# Fitting a nanobody to a bacterial stress-response A/B barrel protein

A site built from helices and a neighbouring strand poses a mixed chemical problem: a binder must cover nonpolar side chains while accommodating charged groups and exposed backbone. The target here is a bacterial stress-response A/B barrel domain-containing protein, and the binder is a nanobody. All structures are predicted, and every effect comes from comparing modelled interfaces rather than from measurement.

Target sequence: MIKHIVMFKLKNNANGQSKEANAVELKKLLEQLNGKIDGLLSLEVGLPLTSDIPNYSNADAILYSELENAQALENYYPHPEHVKVLPFVKSVISERRVVDYEI

Starting nanobody: QLQLVESGGGLVQAGGSMRLSCAASGSESIYIMGWHRQAPGKQRELVAAIFGGGGNDDDSVKGRFTISRDNTKNTVYLQMNSLKVEDTAVYYCARYEYDDILTLYWGQGTQVTVSS

A model of the two together, with the target as the first chain:
Amino acid sequence: MIKHIVMFKLKNNANGQSKEANAVELKKLLEQLNGKIDGLLSLEVGLPLTSDIPNYSNADAILYSELENAQALENYYPHPEHVKVLPFVKSVISERRVVDYEI
Amino acid sequence: QLQLVESGGGLVQAGGSMRLSCAASGSESIYIMGWHRQAPGKQRELVAAIFGGGGNDDDSVKGRFTISRDNTKNTVYLQMNSLKVEDTAVYYCARYEYDDILTLYWGQGTQVTVSS
């Protein structure tokens, strides 16, 4: 079982939208991958705490996902549903960091 | 800076076959590479994509079209069989580097024309 974890920093503005609006859209588009990619067991996108709570996050979103095995991870990357989201991801991010690990 | 060079386009009769090539200069990073096409009056659409980080892989099969790669030449191929007039389009190679900014490169495009 493979964990695929991505932290994002977002541009302050992109596509005529704020960082916060783009984070919500990023969450929506990435979480819609659930059920569409064989071997993708789960995927969630977490956003930082709201302005009503002290926010110490220094990243703007986290992708937390789980794949069945290494082959599922390799099939995930070029999968048409995943590739279709990449233009949006590219348009809104200023940085990404990735860790993949086995459990 | 990475450059993508497409080749192999041209005129072909319906029912024929054609192989497009996309050569990338000077990169051995983890990447996603694919082919898109844009027919007149239509939006650009993804045709096929392949993962470049895994070693000697070939083939994402999508009906009449097959994508493959040759890591020793840093080249990705699109084999198109049983071509139809509606396959007429400009075909673009695209490559996402799996780096910290998801760097995107586009080729110049190659025209594929399928005559009846």
């Amino acid at each position: 079982m493979i964990k695929h974890i991505v932290m994002f920093k977002l541009k302050n503005n992109a596509n005529g939208q704020s960082k916060e609006a783009n984070a919500v859209e990023l969450k929506k588009l990435l979480e819609q991958l659930n059920g569409k990619i064989d071997g993708l067991l789960s995927l969630e996108v977490g956003l930082p705490l709201t302005s009503d709570i002290p926010n110490y996050s220094n990243a703007d979103a986290i992708l937390y996902s789980e794949l069945e095995n290494a082959q599922a991870l390799e099939n995930y990357y070029p999968h048409p549903e995943h590739v279709k989201v990449l233009p949006f991801v590219k348009s809104v991010i200023s940085e990404r960091r990735v860790v993949d690990y086995e459990i | 800076q990475l450059q993508l060079v497409e080749s192999g386009g041209g005129l072909v009769q319906a029912g024929g076959s054609m192989r497009l090539s996309c050569a990338a200069s000077g990169s051995e990073s983890i990447y996603i590479m694919g082919w898109h096409r844009q027919a007149p009056g239509k939006q650009r659409e993804l045709v096929a994509a392949i993962f470049g980080g895994g070693g000697n892989d070939d083939d994402s099969v999508k009906g009449r079209f097959t994508i493959s790669r040759d890591n020793t030449k840093n080249t990705v191929y699109l084999q198109m069989n049983s071509l139809k007039v509606e396959d007429t389009a400009v075909y673009y190679c695209a490559r996402y580097e799996y780096d910290d900014i998801l760097t995107l490169y586009w080729g110049q495009g190659t025209q594929v024309t399928v005559s009846s």

Numbering is sequential along each chain and follows no antibody scheme. Each round mutates the parent sequence, the best design so far, and only rounds that improve predicted binding are carried forward.

## CDR3 between the helices and the strand

Round 1 combines Tyr98→Glu and Asp99→Trp in the binder's CDR3 loop, and computed binding goes down sharply. In the parent, Tyr98 lies against target Tyr77 and Arg96, and both mutated residues hydrogen-bond to Arg96. The variant cannot be placed reliably, and the two effects cannot be separated.

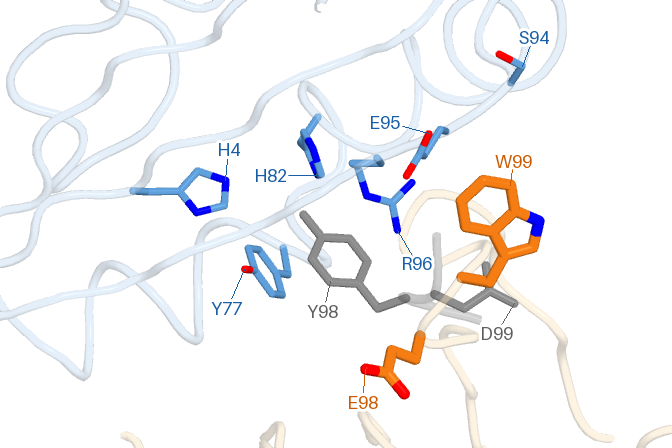
Tyr98→Glu and Asp99→Trp near target Tyr77 and Arg96, with old side chains gray, new ones orange and target residues blue. Here and below, any dashes link polar atoms that lie close in one sampled model; the text follows the consensus of the predictions, so the two can differ.

In round 2, Leu102→Val is expected to reduce affinity. Leucine touches target Leu86, Val89 and Lys90, whereas valine reaches only Lys90, and binder Ile101 loses its backbone hydrogen bond to that lysine. The shorter side chain probably leaves this nonpolar patch poorly covered.

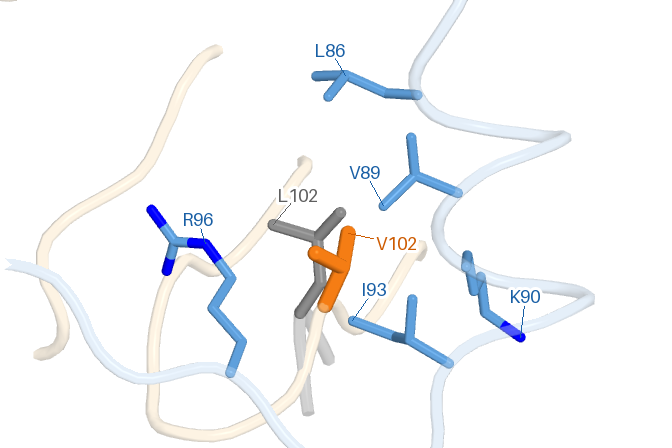
Leu102→Val beside target Leu86, Val89 and Lys90.

Round 3 pairs Tyr96→Ile with Thr103→Glu, and computed binding falls steeply. Binder Tyr96 rests on target Leu86 in the parent, while Thr103 only grazes target Lys90. The variant has no dependable binding mode; loss of the aromatic ring is a plausible but unisolated cause.

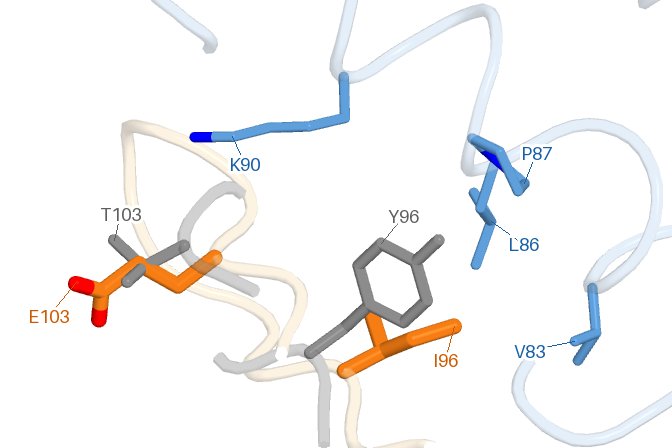
Tyr96→Ile and Thr103→Glu near target Val83, Leu86, Pro87 and Lys90.

Round 4 introduces Glu97→Asp and Tyr98→Leu, which together are expected to enhance affinity and are retained. Neither acid at position 97 contacts the target consistently. Leu98 still sits against target Tyr77 but gives up tyrosine's packing and hydrogen bond with Arg96. These contacts do not explain the gain, although they suggest that the phenol group is dispensable.

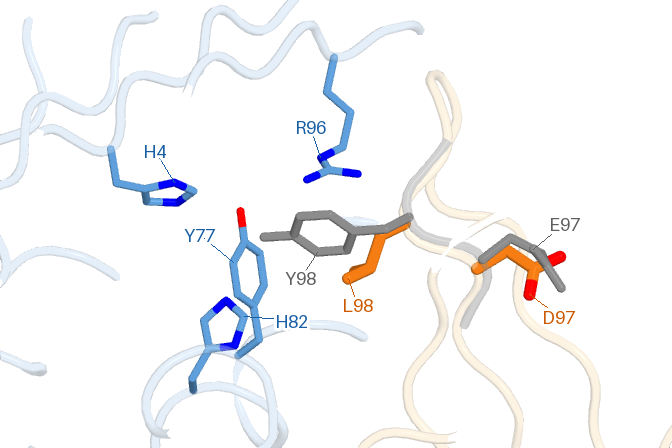
Tyr98→Leu and Glu97→Asp with target Tyr77, His82 and Arg96.

With Leu98→Glu in round 5, computed binding goes down sharply. Leucine's contact with target Tyr77 gives way to an uncertain complex. Although target Arg96 is nearby, stripping water from a carboxylate beside the aromatic ring probably costs more than charge pairing could return.

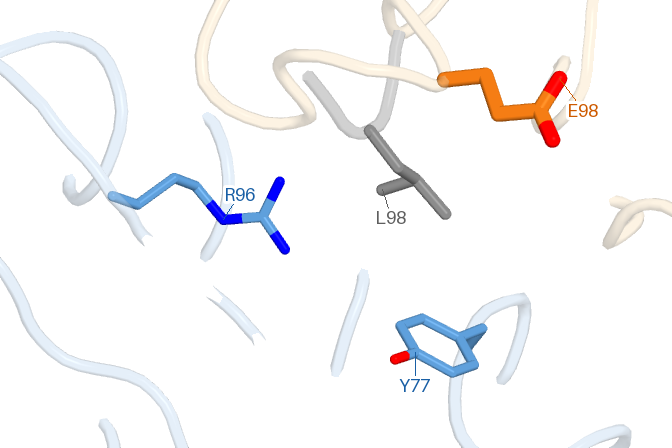
Leu98→Glu laid onto the parent's pose, beside target Tyr77 and Arg96.

Round 6 tests Tyr96→Ile with Asp100→Glu, a pair expected to reduce affinity greatly. The nanobody shifts: its residue 96 leaves target Val83, Leu86 and Pro87 for Tyr77 and Pro78, while Glu100 preserves the backbone hydrogen bond with target Arg96. Binder His36 gains contacts with target Pro78 and Pro80, but binder Leu46 loses Pro80 and Val83, and binder Ala49 also loses Val83. Both Ile96 variants fare badly, suggesting that tyrosine helps set the orientation.

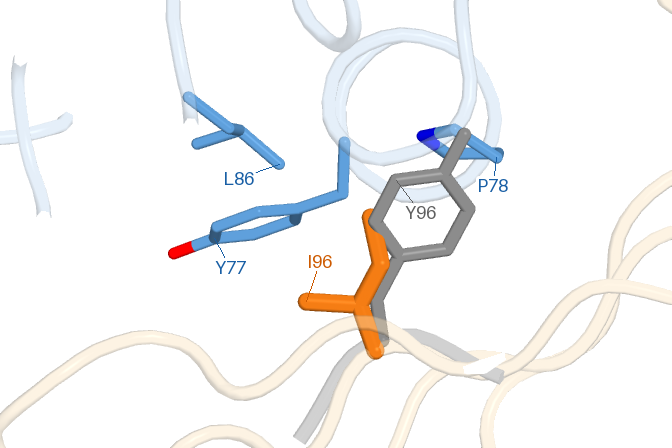
Tyr96→Ile near target Tyr77, Pro78 and Leu86, with the parent laid onto the new pose.

Asp99→Ser, in round 7, sends computed binding far down and leaves no reliable placement. The parent's link to target Arg96 here is a backbone hydrogen bond, so contacts alone do not explain this sensitivity to the side chain.

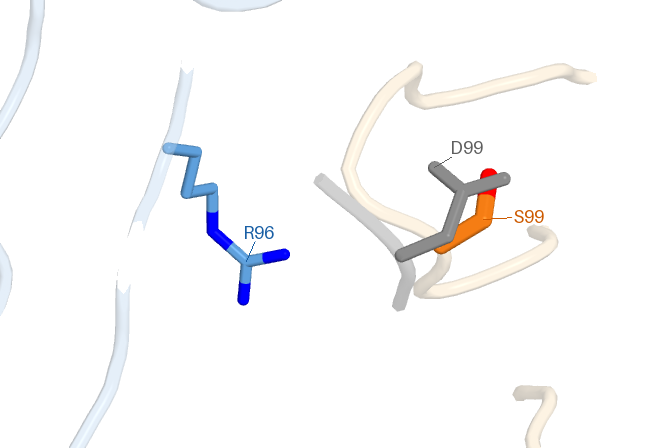
Asp99→Ser beside target Arg96.

## CDR1 against target Tyr77

Round 8 makes the CDR1 mutation Ile32→Val, which is expected to reduce affinity substantially. Both side chains touch target Tyr77 and Pro78, and binder Leu102 even gains a contact with target Arg96. The contacts leave the loss unexplained, though the smaller valine may fit less snugly.

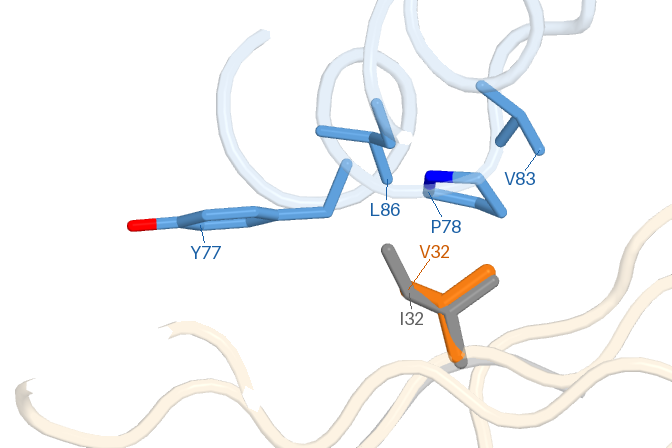
Ile32→Val among target Tyr77, Pro78, Val83 and Leu86.

In round 9, Ile32→Tyr drives computed binding steeply down. Isoleucine nestles against target Tyr77 and Pro78, whereas the variant finds no well-defined position. With valine also disfavored, this spot appears selective for size and shape.

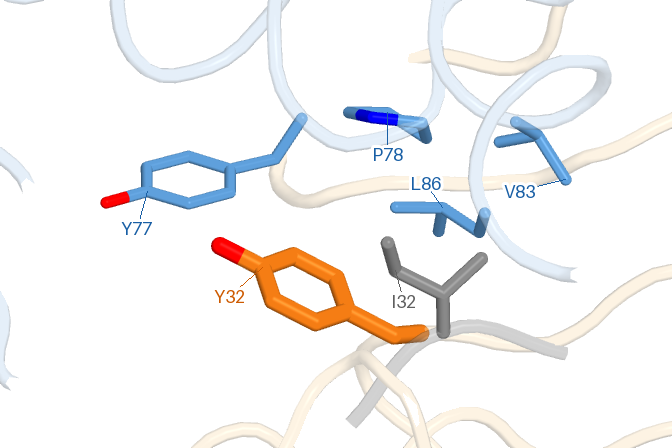
Ile32→Tyr laid onto the parent's pose, near target Tyr77 and Pro78.

## The target strand and its surroundings

Round 10 changes CDR3 with Asp100→Ile, and computed binding goes up, so the mutation stays. Isoleucine keeps the backbone-to-backbone hydrogen bond with target Arg96 and adds packing against Glu95 and Arg97. Beta-branched residues favor extended backbones, and this one plausibly covers the aliphatic stems of those charged side chains. Elsewhere, binder Ala49 meets target Pro78, and binder Asn56 and Asp58 meet target Pro80.

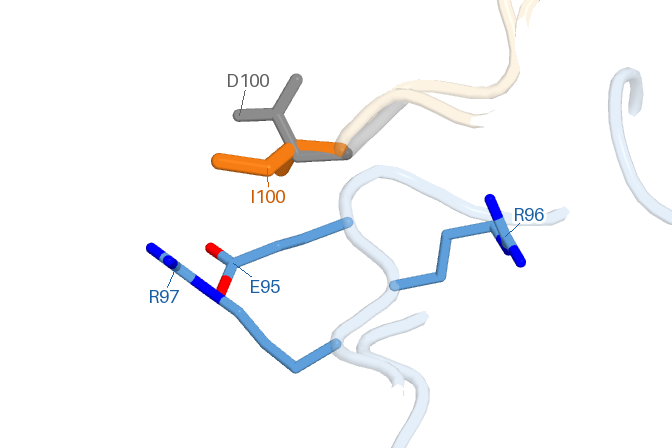
Asp100→Ile alongside target Glu95, Arg96 and Arg97.

Round 11 combines Ile32→Arg and Ile100→Val and is expected to reduce affinity severely. Arg32 loses the contact with target Tyr77, while Val100 keeps its backbone bond but no longer reaches target Glu95 or Arg97. Binder Tyr96 also parts from target Pro87. Either mutation could be responsible.

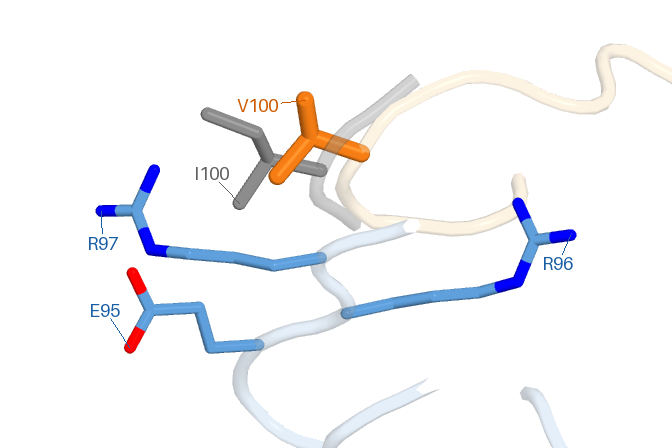
Ile100→Val alongside target Glu95, Arg96 and Arg97.

After Leu98→Arg in round 12, computed binding drops sharply. Leucine's packing on target Tyr77 is replaced by an unresolved arrangement. Charges of both signs are now disfavored here, which points to a need for an uncharged, largely nonpolar side chain.

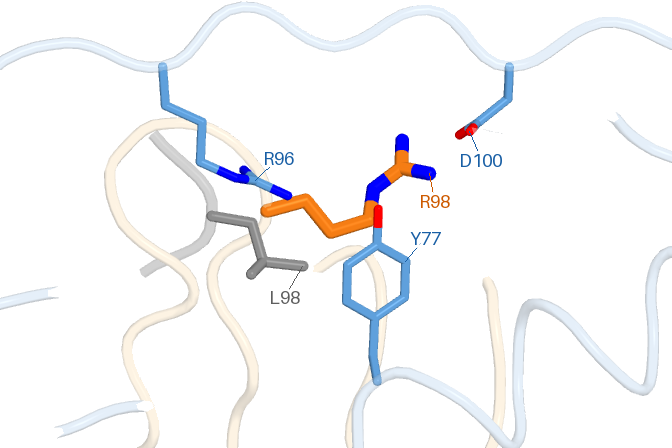
Leu98→Arg near target Tyr77 and Arg96.

## CDR2 and the surface around target Pro78

Round 13 joins Gly54→Ser in CDR2 with Asp99→Gly in CDR3; the pair is expected to enhance affinity and enters the parent sequence. Where Gly54 only brushes target Pro78, serine hydrogen-bonds to target Gln71, Glu74 and Asn75. Gly99 loses the bond to target Arg96, but binder Leu98 gains a backbone bond to it, as does binder Gly53 to target Glu74. Binder Leu102 reaches target Ile93, and binder Asp58 escapes the like charge of target Glu81, although Ile101 loses its bond to target Lys90. The polar network and a more flexible CDR3 may both contribute.

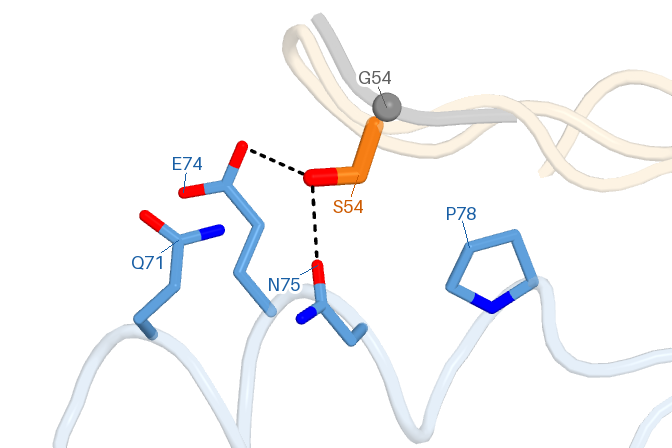
Gly54→Ser near target Gln71, Glu74, Asn75 and Pro78.

In round 14, Ala49→Leu lowers computed binding. Leucine extends alanine's contact with target Pro78 to Pro80 and Val83, and binder Ile32 and Asn56 gain contacts with Pro78. However, framework Leu46 loses target Val83, and binder Gly53 and Ser54 lose hydrogen bonds to target Glu74 and Gln71, respectively. The extra bulk may displace useful neighbours.

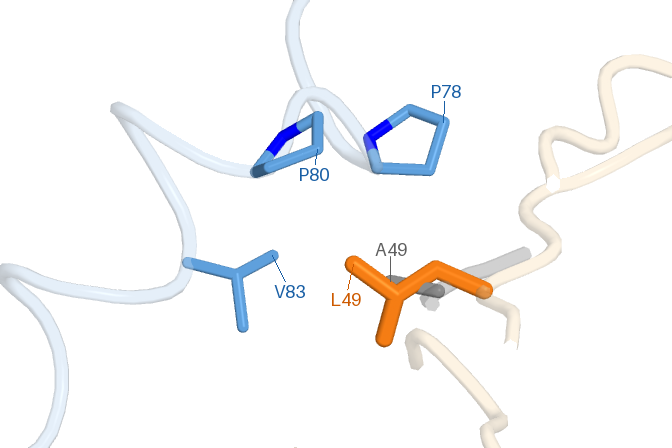
Ala49→Leu against target Pro78, Pro80 and Val83.

Round 15 brings Gly55→Ala and Asn56→Lys, and computed binding goes up; both are kept. Position 55 makes no persistent contact before or after. Asn56 touches only target Pro80, whereas lysine lies along Asn75, Pro78, His79 and Pro80. This broader packing may outweigh binder Ser54's lost hydrogen bonds to target Gln71 and Glu74, though alanine could also help by stiffening the loop.

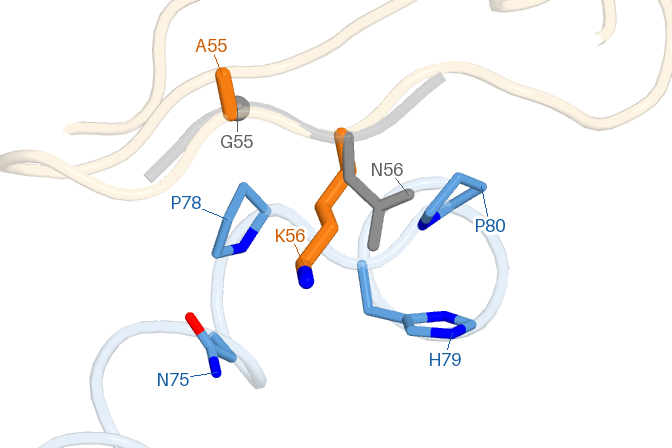
Asn56→Lys and Gly55→Ala with target Asn75, Pro78, His79 and Pro80.

Round 16 pairs Phe51→Lys with Asp57→Ile and is expected to reduce affinity. Lysine keeps phenylalanine's contacts with target Tyr77 and Pro78 but loses Glu74, despite their opposite charges. Position 57 still only skims target Pro80, and binder Asp58 loses its packing there. A flat ring may suit this surface better, but neither mutation is tested alone.

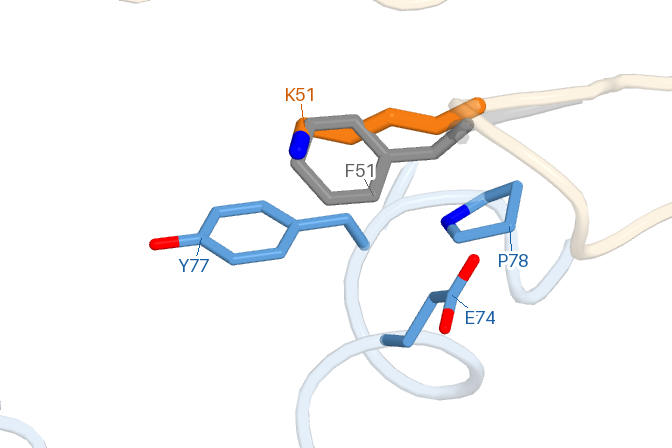
Phe51→Lys against target Glu74, Tyr77 and Pro78.

## The whole interface

The best design comes from round 15, with a confidently modelled interface and computed binding far above that of the start. It carries Gly54→Ser, Gly55→Ala, Asn56→Lys, Glu97→Asp, Tyr98→Leu, Asp99→Gly and Asp100→Ile.

Final nanobody: QLQLVESGGGLVQAGGSMRLSCAASGSESIYIMGWHRQAPGKQRELVAAIFGGSAKDDDSVKGRFTISRDNTKNTVYLQMNSLKVEDTAVYYCARYDLGIILTLYWGQGTQVTVSS

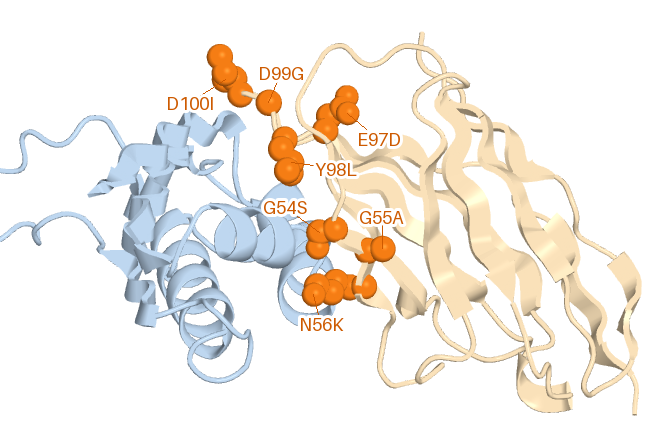
The final complex, with the target pale blue, the binder pale orange and side chains that differ from the start as orange spheres.

The predictions favor closely fitted, largely nonpolar side chains over the target's helical face: binder Ile32, Phe51 and Leu98 around target Tyr77, Tyr96 on target Val83 and Leu86, and Leu102 against target Val89, Lys90 and Ile93. At the strand, they favor backbone pairing with target Arg96, with binder Ile100 covering the flanking side chains. In CDR2, the preferred combination is a small residue at 49, a small hydrogen-bonding residue at 54 and a long side chain at 56, with Asp58 forming a salt bridge to target Lys84.

They disfavor charge at binder position 98, a smaller or bulkier residue at 32, shortening at 102, added bulk at 49 and serine at 99. Evidence from paired mutations also argues for keeping the aromatic rings at 51 and 96.